Engineer: The target is a nuclear transport factor 2 family protein from Chloroflexota: MDYLQQVNMVEDYLKSLNNFDLDQYLLLFTPDCVVNDPYGSAEFRGENGQRKFFTGMTETWHFFEMRTDSVYPGGNDRLAVRWSVSGTAKNAKTAEFSGISVFQFAGDKISRLDAYWHLGNMLAQIRE

The starting nanobody, numbered sequentially, is: EVQLVESGGGLVQAGGSLRLSCVASGISLAGRILAWYRQPPGNERDWVATIGPTNSRYADSVKGRFTVSRDNAKNTLYLQMNSLEPEDTATYYCWDYRLNIWGQGTLVTVSS

Structure prediction before any mutation:
């Protein structure tokens, strides 16, 4: 997968989250994909893992907009992305947060995603 | 001073349509995250729809019936409400994400 194809895959990932489109989201991953989001706190493996991640999205947010701030190539098989999120939680509180994700690719799919961001800082913004 | 002012509410029969407007002063609505909420009589304020720079989102209860849009030239946020049901009866508020400000509301009553 070349750099432009990798960038397009990341854009499809963001679009699936921003539209809350589970079917599109699931199509992006290898069957044995591992998502660490955030790394060191939450790990989501395989299709069941990706469904659990997506359930967390729908249970937290009324509105979620993730956007790419910067993209950095990582050879033939990975891409580093700095991103930002603007979100409205179900309790109407808002959160602004950002992070870095490293995407690994196998064939035409995501095989690993390691996201680095401050979960506690996000939770403090939407806590009642 | 920044203000959001809703209008277009009223009495409508079930199956009918209304378009609500939210006119902004003191800010430009272009590119902003904006939302419609509603408060049914005797109940808490419920989320209806949000429009962002690139996407719009809708509560499940209004999907396919309501459309949020904005007109930058008129500095106005709209909510087109079709196939109205008695359960849509509420005071409707517009809301700005960045400033966390609300309009005064416009009452929609849907009769059976």
């Amino acid at each position: 997968m070349d750099y432009l194809q990798q960038v397009n895959m990341v854009e499809d990932y963001l679009k699936s989250l921003n539209n809350f489109d589970l079917d599109q989201y699931l199509l992006l991953f290898t069957p044995d994909c591992v998502v660490n989001d955030p790394y060191g706190s939450a790990e989501f493996r395989g299709e069941n893992g990706q469904r659990k991640f997506f359930t967390g999205m729908t249970e937290t947010w009324h509105f979620f907009e993730m956007r790419t701030d910067s993209v950095y190539p990582g050879g033939n098989d990975r891409l580093a992305v700095r991103w930002s999120v603007s979100g409205t939680a179900k309790n109407a509180k808002t959160a602004e947060f950002s992070g870095i994700s490293v995407f690994q690719f196998a064939g035409d799919k995501i095989s690993r995603l390691d996201a680095y961001w401050h979960l506690g800082n996000m939770l403090a913004q939407i806590r009642e | 001073e920044v203000q959001l002012v809703e209008s277009g509410g009223g009495l409508v029969q079930a199956g009918g349509s209304l378009r609500l407007s939210c006119v902004a002063s003191g800010i430009s609505l272009a590119g902003r995250i904006l939302a419609w909420y509603r408060q049914p009589p005797g109940n808490e304020r419920d989320w209806v729809a949000t429009i962002g720079p690139t996407n719009s989102r809708y509560a499940d209860s209004v999907k396919g019936r309501f459309t949020v849009s904005r007109d930058n030239a008129k500095n106005t946020l709209y909510l087109q409400m079709n196939s109205l049901e008695p359960e849509d009866t509420a005071t409707y508020y517009c809301w700005d994400y960045r400033l966390n400000i609300w309009g005064q509301g416009t009452l929609v009553t849907v009769s059976s």

Analyst: Every structure and outcome here is computed, and none has experimental confirmation.

Engineer: In the binder's CDR2, Asn55 grazes the target's Asn18, Asn19 and Phe63. Does threonine in its place improve the binder?

Analyst: It appears not; predicted binding stays level. Threonine settles against Asn18, apparently adding too little to matter, so Asn55 stays.

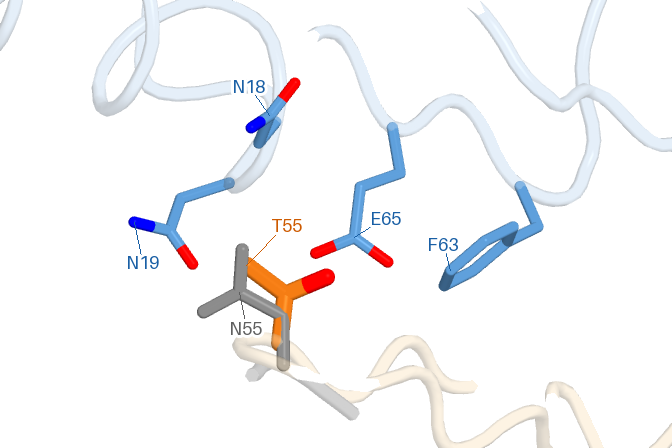
Threonine (orange) in place of Asn55 (gray), with target Asn18, Asn19, Phe63 and Glu65 (blue). Only one of the repeated predictions is pictured each time, with dashes for its possible hydrogen bonds; the text goes by what most predictions agree on, which may be fewer bonds.

Engineer: Binder Pro53 rests on target Glu65. Tyr97, in CDR3, lies against target Ser86, Thr94 and Glu96, hydrogen-bonding to Glu96 and Ala95's backbone. What happens with threonine in place of Pro53 and glutamine in place of Tyr97?

Analyst: Binding probably deteriorates, and the model cannot place this mutant reliably. Losing the ring may hurt, but the changes can't be separated.

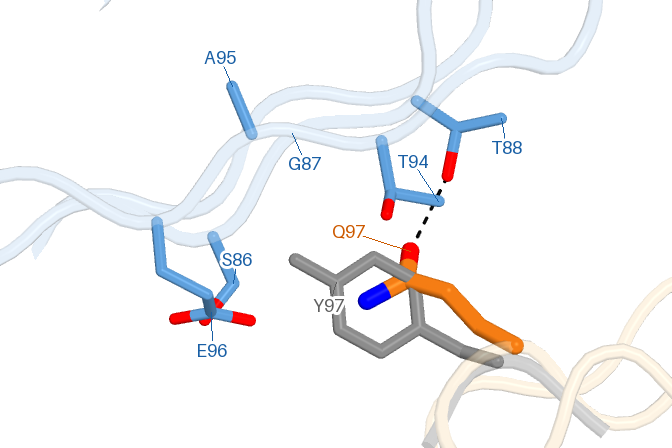
Glutamine in place of Tyr97, with target Ser86, Thr94 and Glu96.

Engineer: Does binding rise with isoleucine alone in place of Pro53, Glu65's neighbor?

Analyst: No, it is predicted to stay flat. Binder residues 53 to 55 gain backbone hydrogen bonds to Glu65, without evident benefit. Pro53 stays.

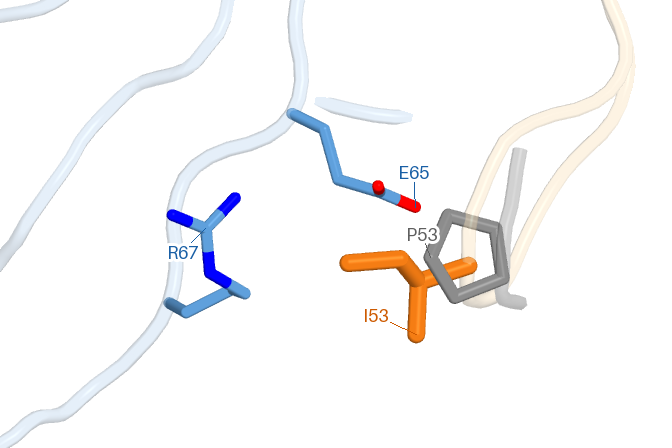
Isoleucine in place of Pro53, with target Glu65 and Arg67.

Engineer: Binder Thr50 sits against target Phe63. Would aspartate in its place bind any differently?

Analyst: Yes, far more weakly in the prediction, with no dependable pose. Burying a negative charge against an aromatic ring is probably costly.

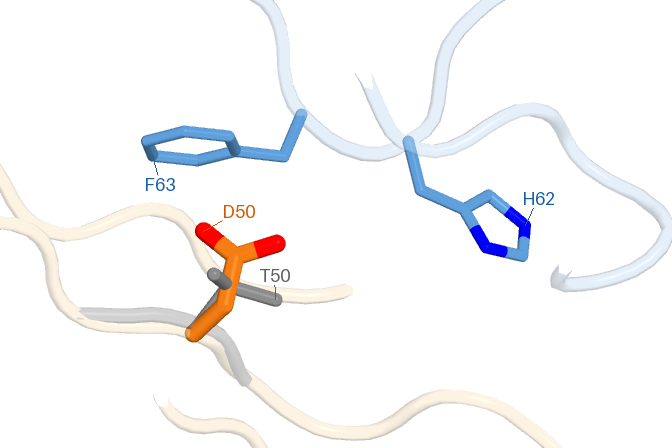
Aspartate in place of Thr50, laid onto the earlier pose, with target His62 and Phe63.

Engineer: Binder Gly52 just brushes Phe63. What's the likely effect of proline in its place?

Analyst: Likely a large loss, with no clear placement. Proline restricts the backbone and may distort CDR2.

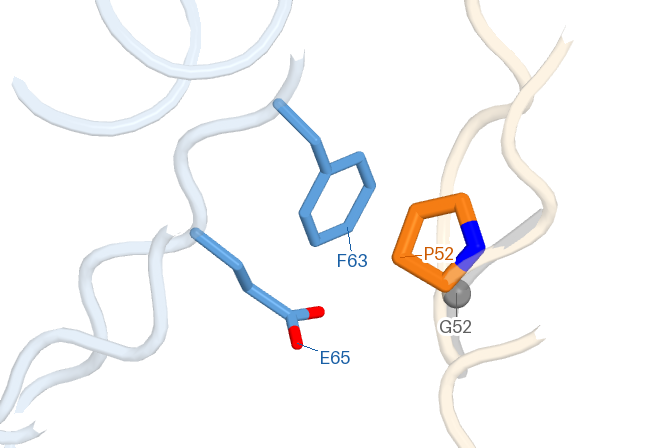
Proline in place of Gly52, laid onto the earlier pose, with target Phe63 and Glu65.

Engineer: Binder Arg57 contacts target Phe20 and Phe63 and hydrogen-bonds to His62's backbone. Does it help to put proline in place of Arg57 and glycine in place of Tyr97, over Ser86, Thr94 and Glu96?

Analyst: It appears not; predicted binding worsens sharply and the pose becomes uncertain. Two large contacting side chains go at once, so either could be responsible.

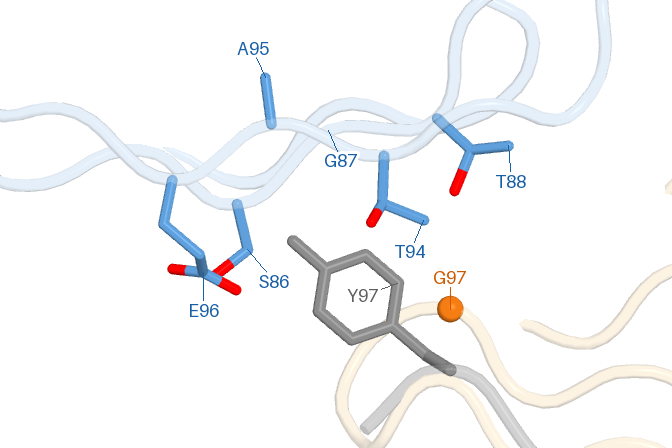
Glycine in place of Tyr97, with target Ser86, Thr94 and Glu96.

Engineer: What happens with alanine in place of Thr50, beside Phe63?

Analyst: Binding probably deteriorates. Alanine still reaches Phe63, but presumably fills the space less well than branched, uncharged threonine.

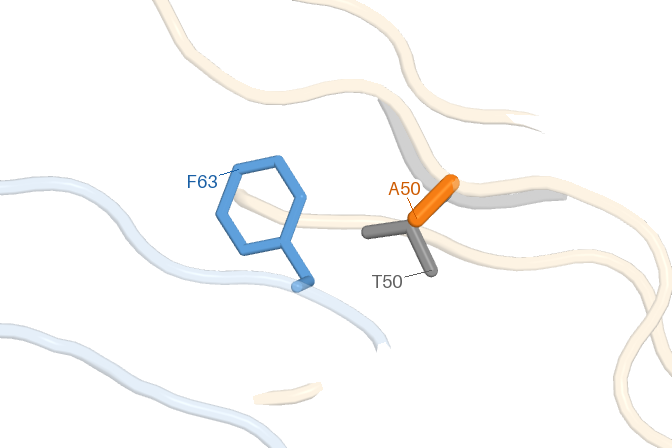
Alanine in place of Thr50, with target Phe63.

Engineer: Binder Ser56 has no lasting target contact. Does binding rise with isoleucine in its place?

Analyst: Yes, it rises in the model, making this the running best. Isoleucine has no lasting contact either, but binder Asn55 gains a hydrogen bond to target Phe64's backbone. The effect may be indirect, through CDR2's shape.

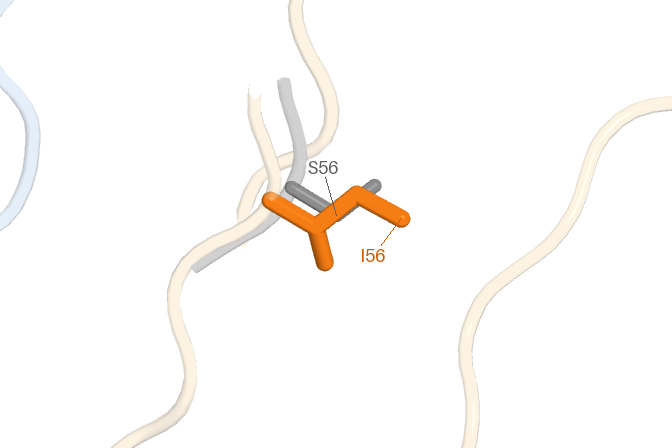
Isoleucine in place of Ser56, with no target residue close enough to draw.

Engineer: Would histidine in place of Tyr97, over Ser86, Thr94 and Glu96, bind differently from the running best?

Analyst: Yes, much more weakly, as modelled. Histidine keeps only Thr94, and Asn55 loses its new bond, despite small gains elsewhere. The smaller, more polar ring seems unable to span this patch.

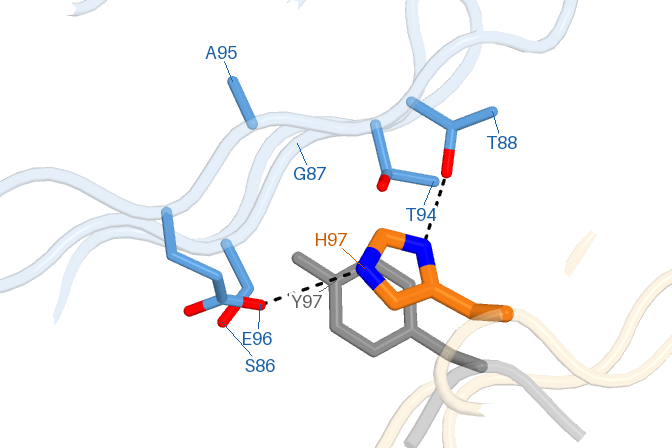
Histidine in place of Tyr97, with target Ser86, Thr94 and Glu96.

Engineer: What's the likely effect of leucine in place of that same Tyr97?

Analyst: Likely a large loss, with no trustworthy pose. Hydrophobicity alone seems insufficient; a broad, flat ring may lie better across the target's strands.

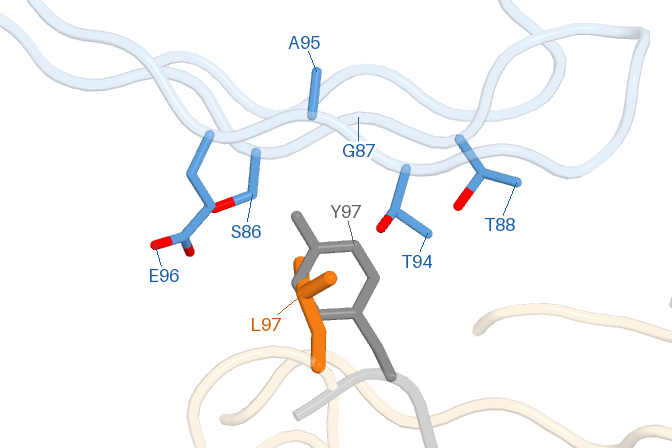
Leucine in place of Tyr97, with target Ser86, Thr94 and Glu96.

Engineer: Is the binder improved by isoleucine in place of Pro53, against Glu65, plus phenylalanine in place of Tyr97, on that strand patch?

Analyst: It appears so, and both changes join the running best. Phe97 lacks tyrosine's hydrogen bonds but covers target Ser86, Gly87, Thr94 and Glu96. Ile53 and binder Thr54 reach target Arg67, and residues 53 to 55 form backbone hydrogen bonds to Glu65, while Asn55 leaves Phe63 and Phe64. Ile53 alone was neutral, but before Ile56 arrived, so the credit remains unassigned.

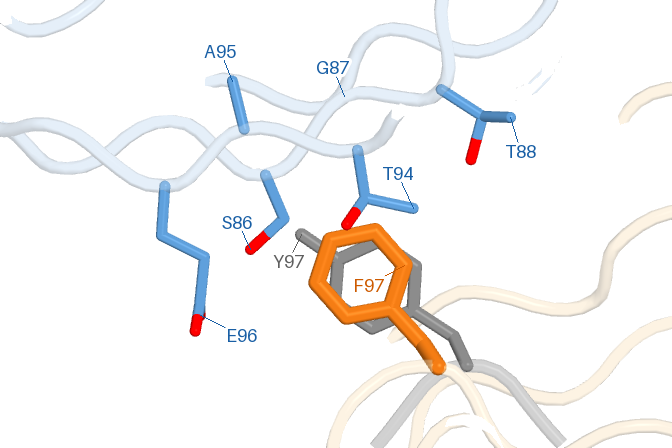
Phenylalanine in place of Tyr97, with target Ser86, Gly87, Thr94 and Glu96.

Engineer: Asn55 now hydrogen-bonds to Asn18's backbone, touches Glu65 and bonds to it through its own backbone. What happens with threonine in its place here?

Analyst: Binding probably improves, and Thr55 enters the running best. It nestles against Asn18 and Glu65, keeping the backbone bond and adding another hydrogen bond to Glu65, though Thr54 leaves Arg67. This change was neutral earlier, so its value likely depends on the loop's new position.

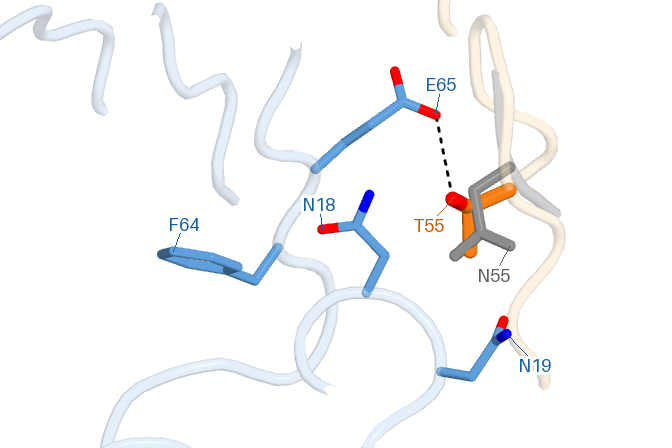
Threonine in place of Asn55, with target Asn18, Asn19, Phe64 and Glu65.

Engineer: Binder Phe97 covers Ser86, Thr94 and Glu96. Does binding rise with proline in its place?

Analyst: No, it is predicted to fall steeply. Proline only skims target Thr88 and Thr94, and new contacts from binder Arg57 and Trp95 apparently cannot replace the aromatic ring.

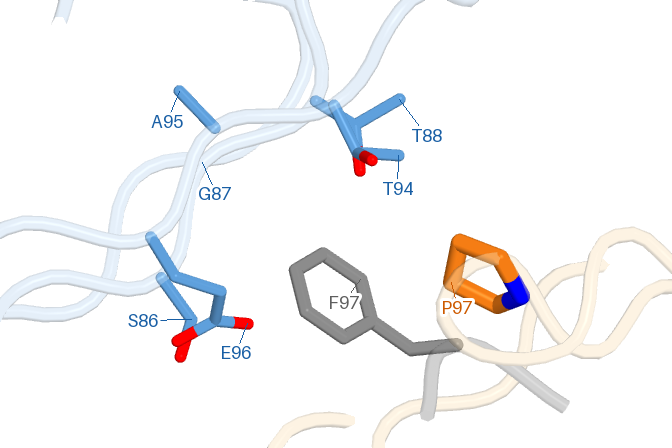
Proline in place of Phe97, with target Thr88 and Thr94.

Engineer: Would serine in place of both Thr50, on Phe63, and Phe97, on the strand patch, bind any differently?

Analyst: Yes, far more weakly by prediction. Ser50 still meets Phe63, but Ser97 hardly reaches Thr94. The missing ring is a plausible cause, though shrinking position 50 also hurt earlier.

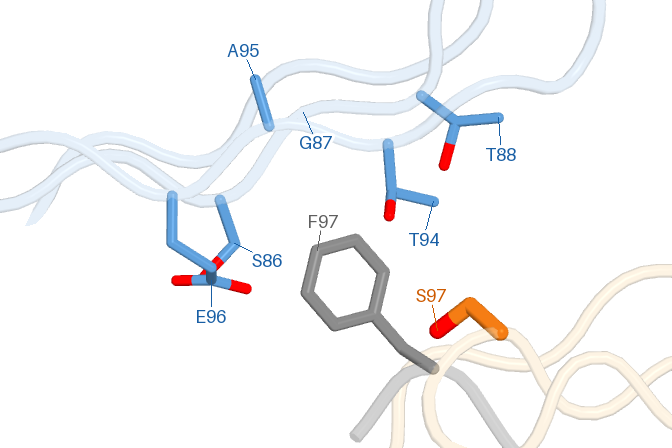
Serine in place of Phe97, with target Ser86, Thr94 and Glu96.

Engineer: What's the likely effect of valine in place of Phe97, on the same patch?

Analyst: Likely a large loss. Valine retains only Thr94 and seems too short, even with binder Trp95 reaching Thr88 and Arg98 reaching Glu96.

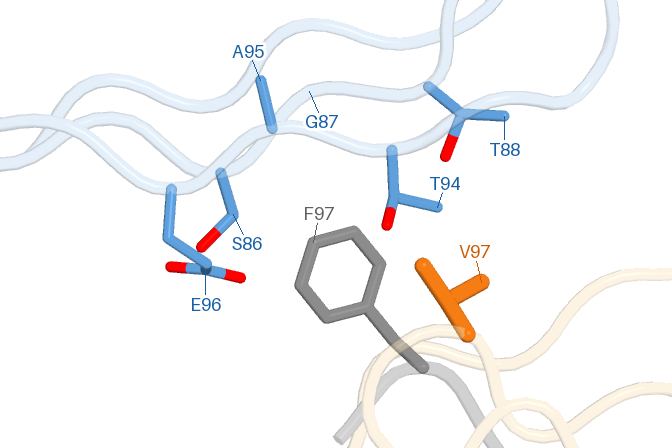
Valine in place of Phe97, with target Ser86, Thr94 and Glu96.

Engineer: Thr55 engages Asn18 and Glu65, and Arg57 leans on Phe20 and Phe63. Is the binder improved by glutamine in place of Thr55 and tryptophan in place of Arg57?

Analyst: It appears not; predicted binding worsens greatly, with no convincing pose. Either bulkier side chain could crowd the interface.

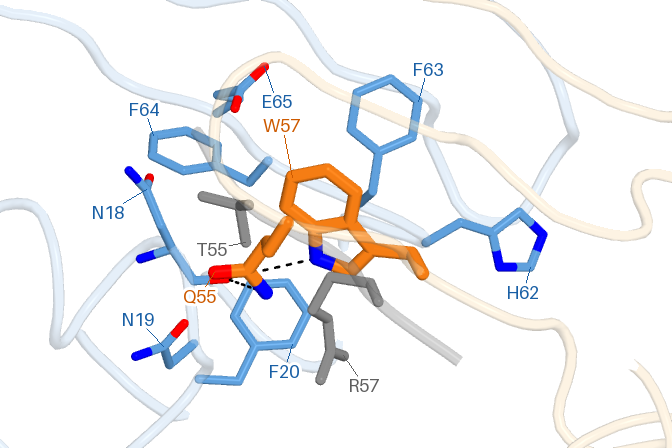
Glutamine in place of Thr55 and tryptophan in place of Arg57, with target Asn18, Phe20, Phe63 and Glu65.

Engineer: In the binder's CDR1, Ile33 presses against Phe63. What happens with serine in its place?

Analyst: Binding probably deteriorates badly. Serine hydrogen-bonds to target Ser86 instead, the binder's framework contacts shift, and Trp95 loses Thr94. The new polar contacts seem a poor exchange for hydrophobic cover on Phe63.

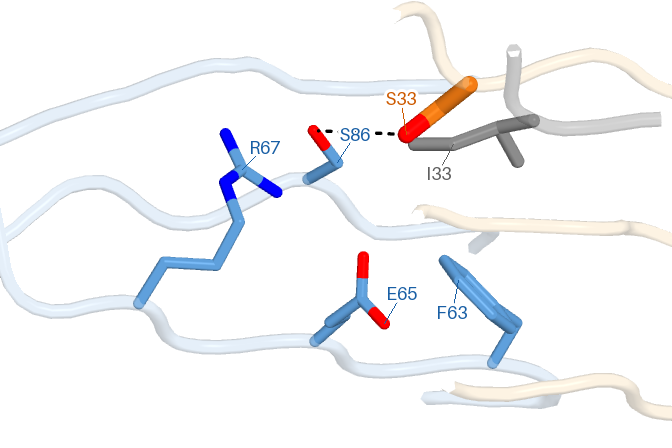
Serine in place of Ile33, with target Phe63, Glu65, Arg67 and Ser86.

Engineer: Which design comes out best overall?

Analyst: The one carrying Ile53, Thr55, Ile56 and Phe97. It is predicted to bind far better than the start, with moderate confidence in the interface: EVQLVESGGGLVQAGGSLRLSCVASGISLAGRILAWYRQPPGNERDWVATIGITTIRYADSVKGRFTVSRDNAKNTLYLQMNSLEPEDTATYYCWDFRLNIWGQGTLVTVSS

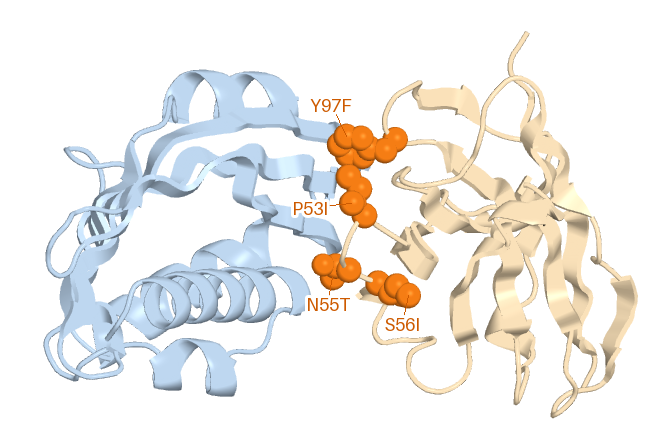
The final complex, target pale blue and binder pale orange, with changed side chains as orange spheres.

Engineer: What does this target want from a binder?

Analyst: The predictions favor a large, six-membered aromatic ring at binder position 97, across target Ser86, Thr94 and Glu96; tyrosine's hydrogen bonds appear dispensable. Around target Phe63, they favor hydrophobic Ile33 and branched, uncharged Thr50, with Arg57 also reaching Phe20. Along target Glu65, they favor backbone hydrogen bonds from binder residues 53 to 55 together with a compact hydroxyl side chain at 55, perhaps supported indirectly by Ile56.

Binder Trp47 on His62, Trp95 on Thr94 and Arg98's salt bridge to Glu96 complete the modelled interface, though none was varied. The predictions argue against smaller or nonaromatic residues at 97, aspartate or alanine at 50, serine at 33 and proline at 52. Replacing Arg57 also looks risky, but was only tried alongside other changes.